Engineer: Which surface of the target does the binder cover?

Analyst: It covers a largely hydrophobic patch of strands and adjoining loops on a bacterial PqqD family protein. The binder is a nanobody of 118 residues. All the structures and outcomes here come from computed models of the complex, and none is measured.

Engineer: The target sequence is: MNKSKKSFKIADEVVVSKINDESVLLNLNTGIYFQVNDLGSFIISELSEFISLNSLQNKIMKNFDVTASECESDLLKFIEALEEKNLLHFQ

The starting nanobody is: QVQLQESGGGLVQAGGSLRLSCAASAAISSFLIVGWYRQAPGKERAAAAAASSDGRTAAADSVKGRFTISRDNAKNTVYLQMNSLKPEDTAVYYCAALERGSNEFPYWGQGTQVTVSS

Numbering runs sequentially along each chain, without an antibody scheme. Each design is compared with the best so far, the working design. What happens to predicted affinity when I33A is introduced into the binder?

Analyst: Predicted affinity falls. Ile33, in CDR1, rests against the target's Val15 and Leu26, and with alanine the model cannot place the binder reliably. A methyl group is probably too short to cover that hydrophobic surface. The starting nanobody remains the working design.

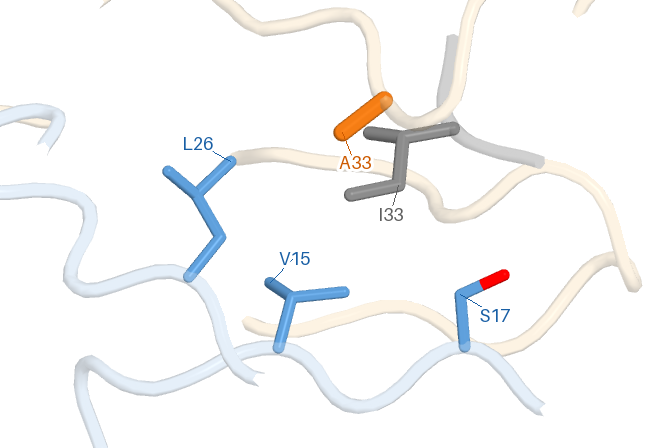
I33A beside target Val15, Ser17 and Leu26, with the old side chain gray, the new one orange and target residues blue. Only one of the repeated predictions is pictured each time, with dashes for its possible hydrogen bonds; some don't hold up in repeat predictions, and the text doesn't count them.

Engineer: Say what L32R with N103D does to the interaction.

Analyst: The pair is predicted to loosen it. Leu32 in CDR1 touches the target's Ile19 and hydrogen-bonds through its backbone to Ser17, while Asn103 in CDR3 lies against the target's Tyr33. The variant has no dependable binding position. Charges may suit these nonpolar neighbors poorly, but neither replacement is tested alone. Both are dropped.

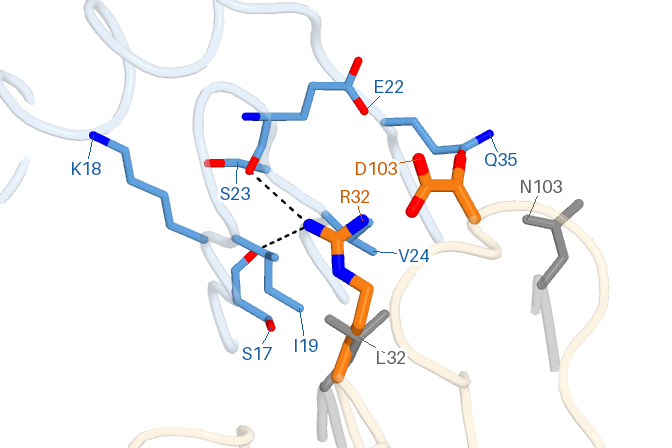
L32R and N103D with target residues including Ser17, Ile19, Val24 and Gln35.

Engineer: True or false: I33V makes the nanobody a weaker binder.

Analyst: False; its predicted binding barely shifts. Valine keeps the contact with the target's Val15 but loses Leu26, and the binder's Leu32 gains a contact with Ser17. Together with the alanine result, this suggests that a branched hydrophobic group reaching Val15 is enough. With nothing gained overall, Ile33 stays.

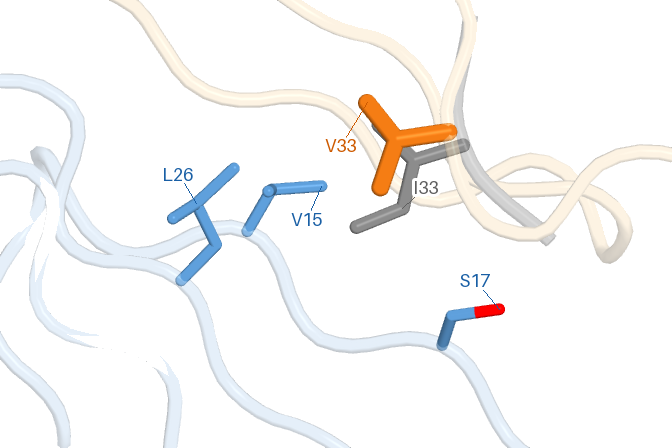
I33V near target Val15, Ser17 and Leu26.

Engineer: Combining I33L, S52E and F105M would impair recognition of the target. True?

Analyst: True, recognition is predicted to suffer. In the working design, Ile33 and CDR3's Phe105 both touch the target's Leu26, and Ser52 in CDR2 sits against Ser17. The variant's placement is uncertain. Reshaping the hydrophobic contacts or crowding in a glutamate could each be responsible, and all three replacements are set aside.

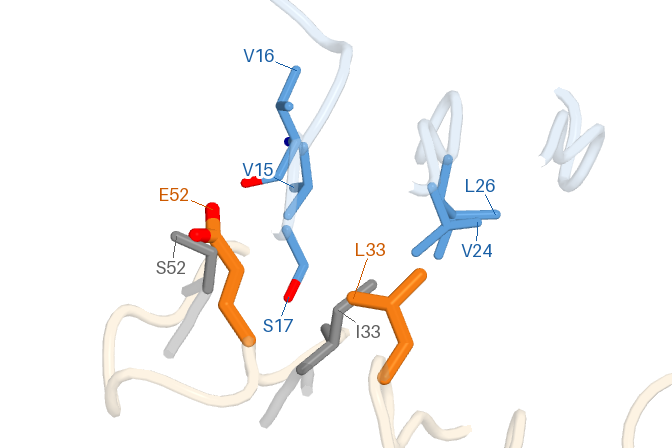
I33L and S52E among target Val15, Val16, Ser17, Val24 and Leu26.

Engineer: Describe how the N103K variant binds compared with the working design.

Analyst: It is predicted to bind more tightly. Asn103 lies against the target's Tyr33, whereas lysine only grazes that ring, and the binder's Leu32 picks up a contact with Ser17. These small shifts do not really explain the gain. N103K enters the working design.

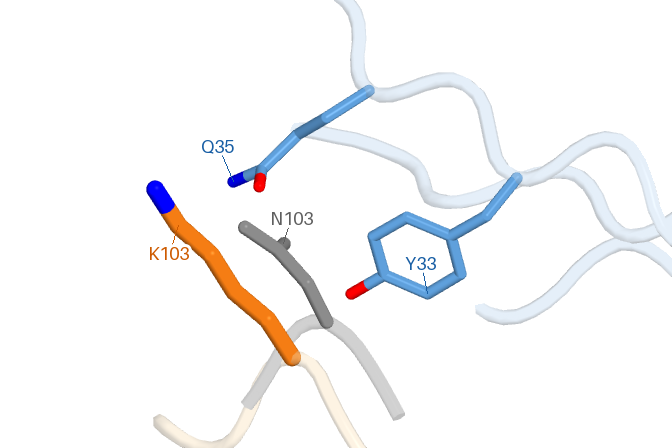
N103K near target Tyr33 and Gln35.

Engineer: What happens to affinity when A51I and L98M go in together?

Analyst: Modelled affinity rises. Position 51 in CDR2 only brushes the target's Val15, as either alanine or isoleucine. In CDR3, Leu98 hardly reaches the target's Tyr33, but methionine settles against it. A flexible, sulfur-containing chain suits an aromatic ring, so that contact may help, although the two effects are not separated. Both replacements are kept.

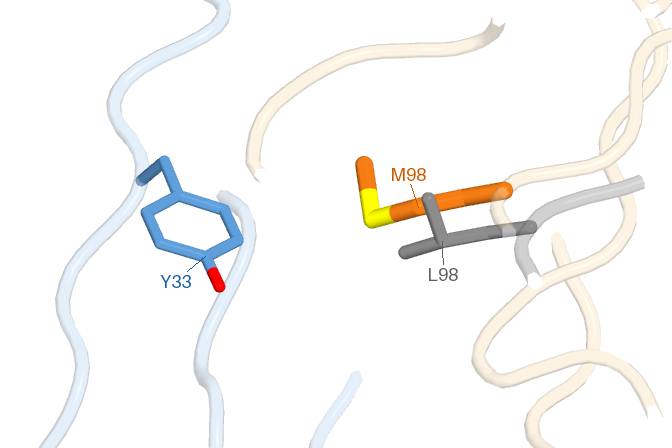
L98M beside target Tyr33.

Engineer: What do L32R, I33A and K103T together do to the interaction?

Analyst: They loosen it greatly in the prediction. In the working design, Leu32 touches the target's Ser17, Ile19 and Val24, Ile33 covers Val15 and Leu26, and Lys103 now rests on Tyr33. No trustworthy arrangement emerges for the variant. I33A is unfavorable by itself and likely contributes, but the share of the others is unknown. None is retained.

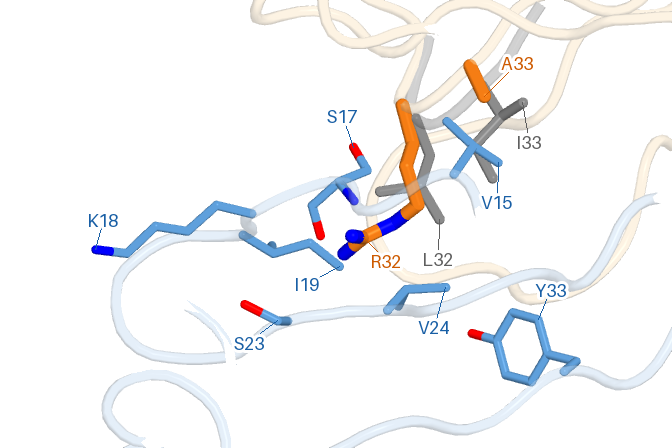
L32R and I33A laid onto the earlier design's pose, near target Val15, Ser17, Ile19 and Val24.

Engineer: True or false: D54T weakens binding.

Analyst: True, the model has it binding more weakly. Asp54 in CDR2 skims the target's Val16, Ser17 and Lys18, while threonine makes no consistent contact. The binder also loses Ser52's hydrogen bond to the Val16 backbone and Lys64's contact with Asp12. Threonine, which branches close to the backbone, may alter the loop's shape. Asp54 stays.

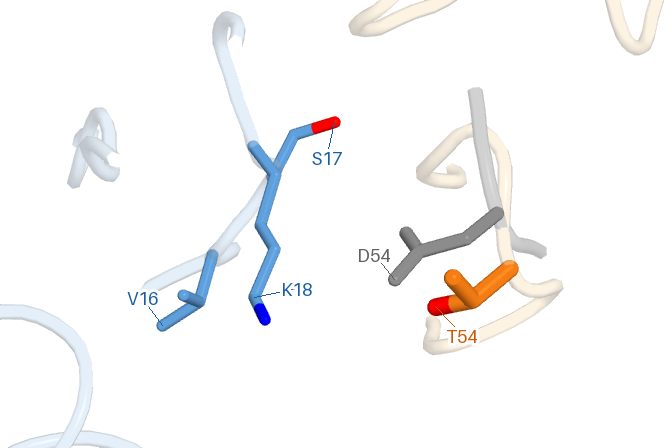
D54T near target Val16, Ser17 and Lys18.

Engineer: Introducing L32P, S52P and P106D would impair recognition. True?

Analyst: Not true; recognition is expected to improve. Pro32 keeps the backbone hydrogen bond to the target's Ser17 and the contact with Ile19, though it no longer reaches Val24. Pro52 gives up serine's hydrogen bond to Val16 but lies along Val15, Val16 and Ser17. Position 106 in CDR3 has no stable target contact before or after.

The rest of CDR2 shifts too. Ser53 loses its hydrogen bond to Ser17 and Arg56 its packing against Val16, but Asp54 pairs backbone to backbone with Lys18, and Arg56 bonds to the backbone of Ala11 and Val14. Proline restricts a loop's motion and may hold this one in a suitable shape, though no single replacement can be credited from this design. All three carry forward.

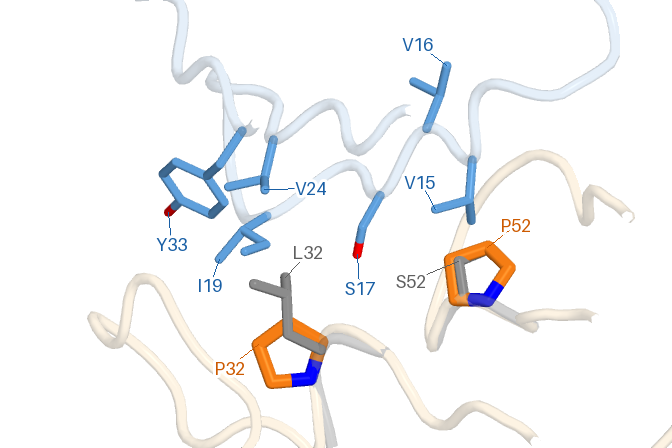
L32P and S52P with target residues including Val15, Val16, Ser17 and Ile19.

Engineer: How does the variant with A50V and S53N bind compared with the working design?

Analyst: It is predicted to bind far more weakly. In CDR2, Ala50 fits against the target's Val15 and Leu28, and Ser53 lightly touches Ser17 and Lys18. The model finds no convincing fit for the variant. Valine may be too bulky where alanine already meets the target, but asparagine could also contribute. Both are discarded.

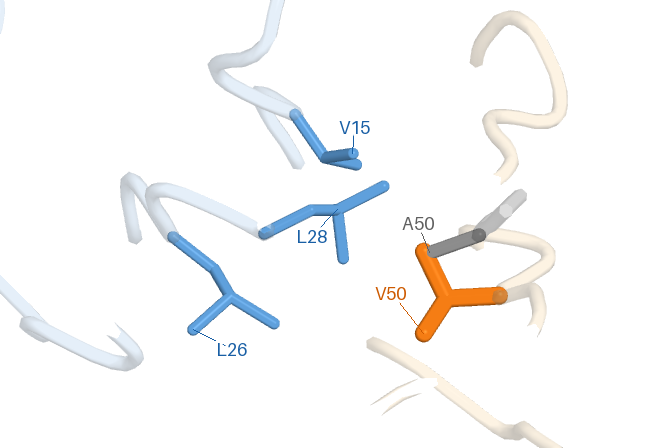
A50V beside target Val15, Leu26 and Leu28.

Engineer: What happens to affinity with P52T?

Analyst: Predicted affinity falls sharply. Pro52 touches the target's Val15, Val16 and Ser17, and threonine keeps only Ser17. The binder's Asp54 loses its backbone bond to Lys18, and Arg56 loses its bonds to Ala11 and Val14. Those bonds are also absent with serine at 52, which suggests that proline both covers the strand and positions the loop. Pro52 stays.

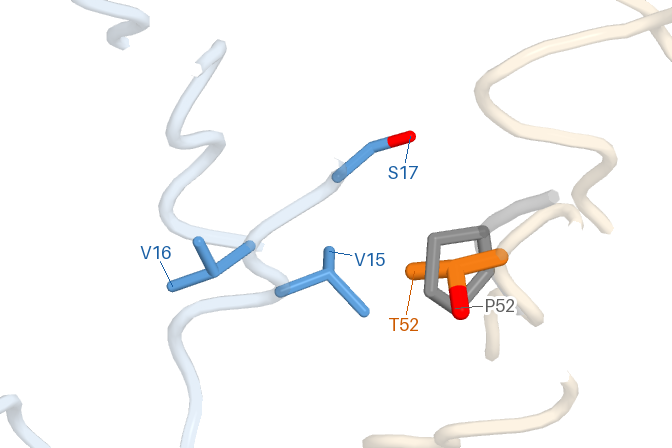
P52T along target Val15, Val16 and Ser17.

Engineer: Say what R56T does to the interaction.

Analyst: It loosens the modelled interaction severely. Arg56 touches the target's Ile10, hydrogen-bonds to the backbone of Ala11 and Val14, and pairs its own backbone with Val16. Threonine merely brushes Val15. The binder's Ile33, Pro52 and Asp54 also lose contacts with Leu26, Val16 and Lys18, respectively. A short side chain presumably cannot span the gap, so arginine is retained.

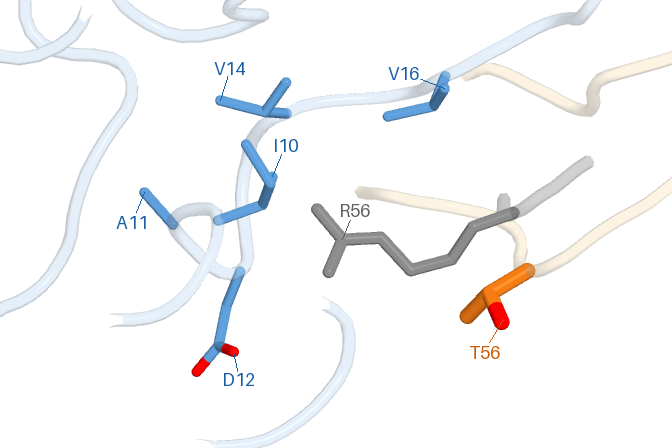
R56T with target Ile10, Ala11, Asp12, Val14 and Val16.

Engineer: True or false: R56K makes it a weaker binder.

Analyst: True, it is predicted to become weaker. Lysine keeps the positive charge, yet it too only skims the target's Val15 and reproduces none of arginine's hydrogen bonds. The binder's Pro52, Asp54 and Ala58 lose contacts with Val16, Lys18 and Val14. Charge alone seems insufficient: arginine's flat guanidinium group can donate to several backbone carbonyls at once. The working design is unchanged.

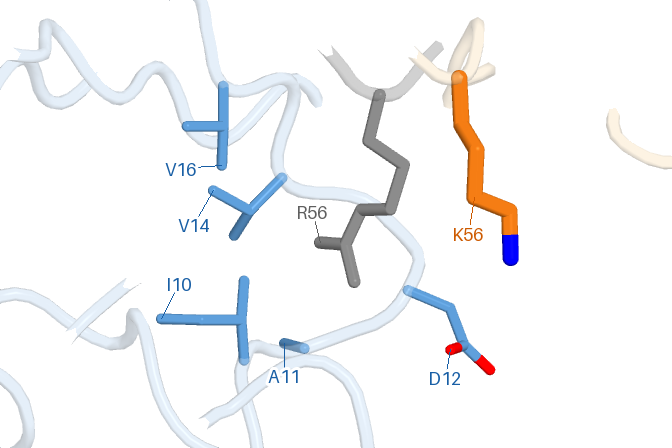
R56K with target Ile10, Ala11, Asp12, Val14 and Val16.

Engineer: P32R, A50I and A58V together would impair recognition. True?

Analyst: True, predicted recognition is heavily impaired. Pro32 meets the target's Ser17 and Ile19, Ala50 meets Val15 and Leu28, and Ala58 in CDR2 nestles against Glu13, Val14, Val15 and Leu28. Where the variant would sit is unclear. Enlarging two close-fitting alanines may push the surfaces apart, although the arginine's effect cannot be separated out. All three are left behind.

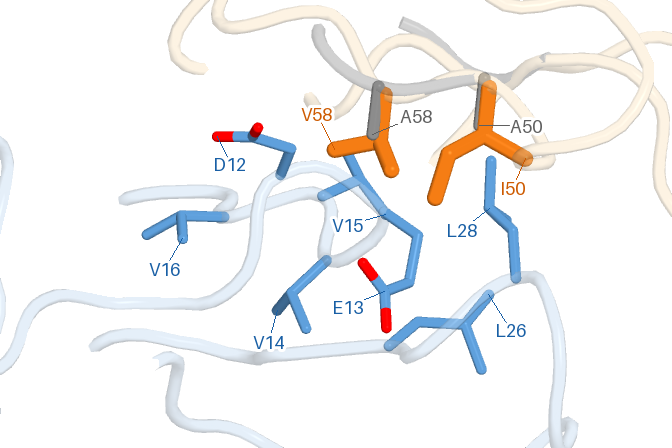
A58V and A50I laid onto the earlier design's pose, near target Glu13, Val14, Val15 and Leu28.

Engineer: Describe how the D54W variant binds relative to the working design.

Analyst: It is predicted to bind about as well. Tryptophan keeps the same backbone-to-backbone hydrogen bond with the target's Lys18 and adds no contact. Neither negative charge nor small size appears necessary here, so threonine's cost in the earlier design more plausibly reflects loop shape. Asp54 remains.

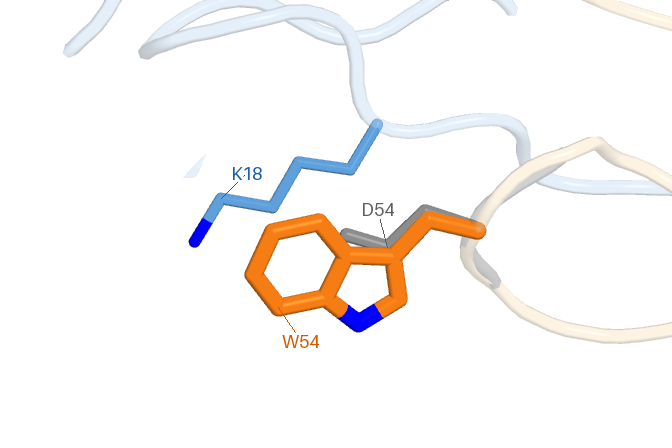
D54W beside target Lys18.

Engineer: What happens to affinity when I33T, A58R and R100Y are introduced?

Analyst: Computed affinity drops steeply. Thr33 trades the hydrophobic contacts with the target's Val15 and Leu26 for a hydrogen bond to Ser17. Arg58 bonds to the backbone of Asp12 and Val14 and still touches Val14 and Val15, but leaves Glu13 and Leu28. Position 100 in CDR3 only grazes Ile19 either way. The binder's Lys103 gains a contact with Gln35, while Pro32 loses its bond to Ser17 and Pro52 leaves Val16 and Ser17. The new polar contacts apparently do not repay the lost fit, and the set is rejected without a single cause identified.

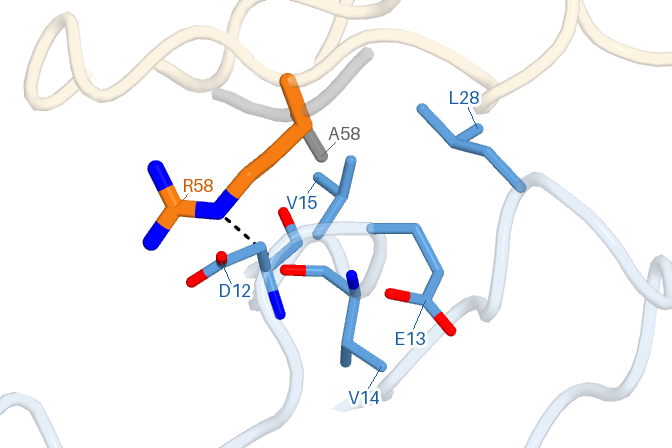
A58R among target Asp12, Glu13, Val14, Val15 and Leu28.

Engineer: Say what E104P does to the interaction.

Analyst: It is predicted to tighten it. Glu104 in CDR3 has no lasting target contact, whereas proline lies against the target's Tyr33. Proline rings stack well on aromatic ones, and this one may also steady the loop. The binder's Arg56 gains a contact and a hydrogen bond with Asp12, the latter to its backbone. Ile33 leaves Leu26, Pro52 leaves Val16, and Asp54 loses its bond to Lys18, so those contacts seem dispensable. E104P joins the working design.

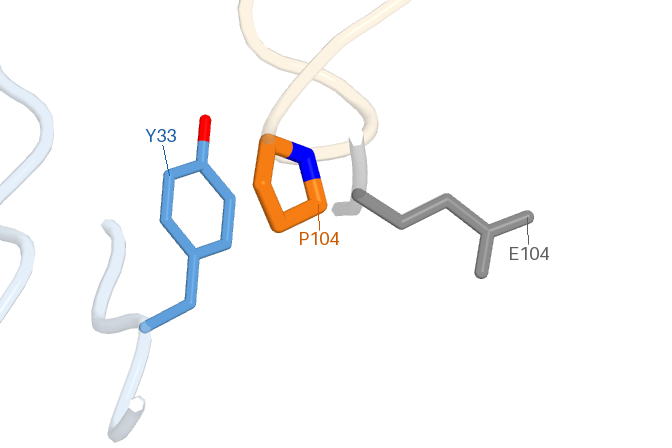
E104P beside target Tyr33.

Engineer: Which design is best overall?

Analyst: This last one, which carries L32P, A51I, S52P, L98M, N103K, E104P and P106D. It is predicted to bind far better than the starting nanobody, and its interface is modelled with confidence.

Its sequence is: QVQLQESGGGLVQAGGSLRLSCAASAAISSFPIVGWYRQAPGKERAAAAAIPSDGRTAAADSVKGRFTISRDNAKNTVYLQMNSLKPEDTAVYYCAAMERGSKPFDYWGQGTQVTVSS

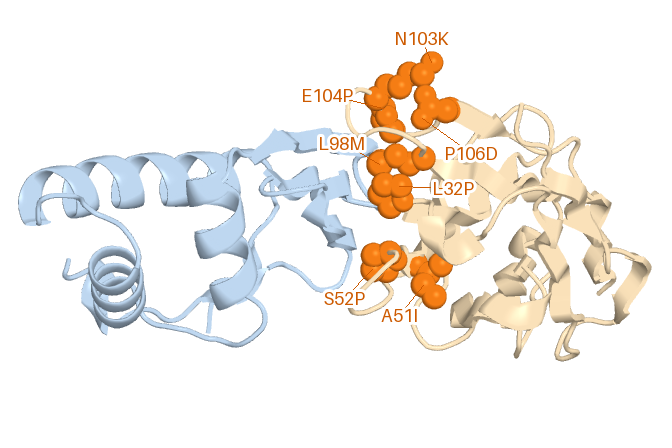
The whole final complex, with the target pale blue, the binder pale orange and side chains that differ from the start as orange spheres.

Engineer: What does this target want from a binder?

Analyst: The predictions favor close nonpolar cover of the target's Val15, Leu26 and Leu28, bordered by hydrogen bonds. On the binder, that means isoleucine or valine at 33, proline at 52 and Phe105 against Leu26. Alanine appears to suit 50 and 58, though larger residues there are tested only in combinations. Arginine is favored at 56, where it bonds to the backbone of the target's Ala11, Asp12 and Val14.

Around the target's Tyr33, the models favor Pro104 and Lys103, with Met98 also against the ring and Gly101 bonding through its backbone to Tyr33 and Gln35. At the edges, the binder's Pro32 bonds to Ser17, and framework residues Asp61 and Lys64 supply hydrogen bonds to Asn29 and a salt bridge to Asp12.

The predictions argue against alanine at 33, threonine at 52 or 54, and lysine or threonine at 56. Less directly, they discourage arginine at 32 and trading hydrophobic contact at Val15 and Leu28 for extra polar bonds.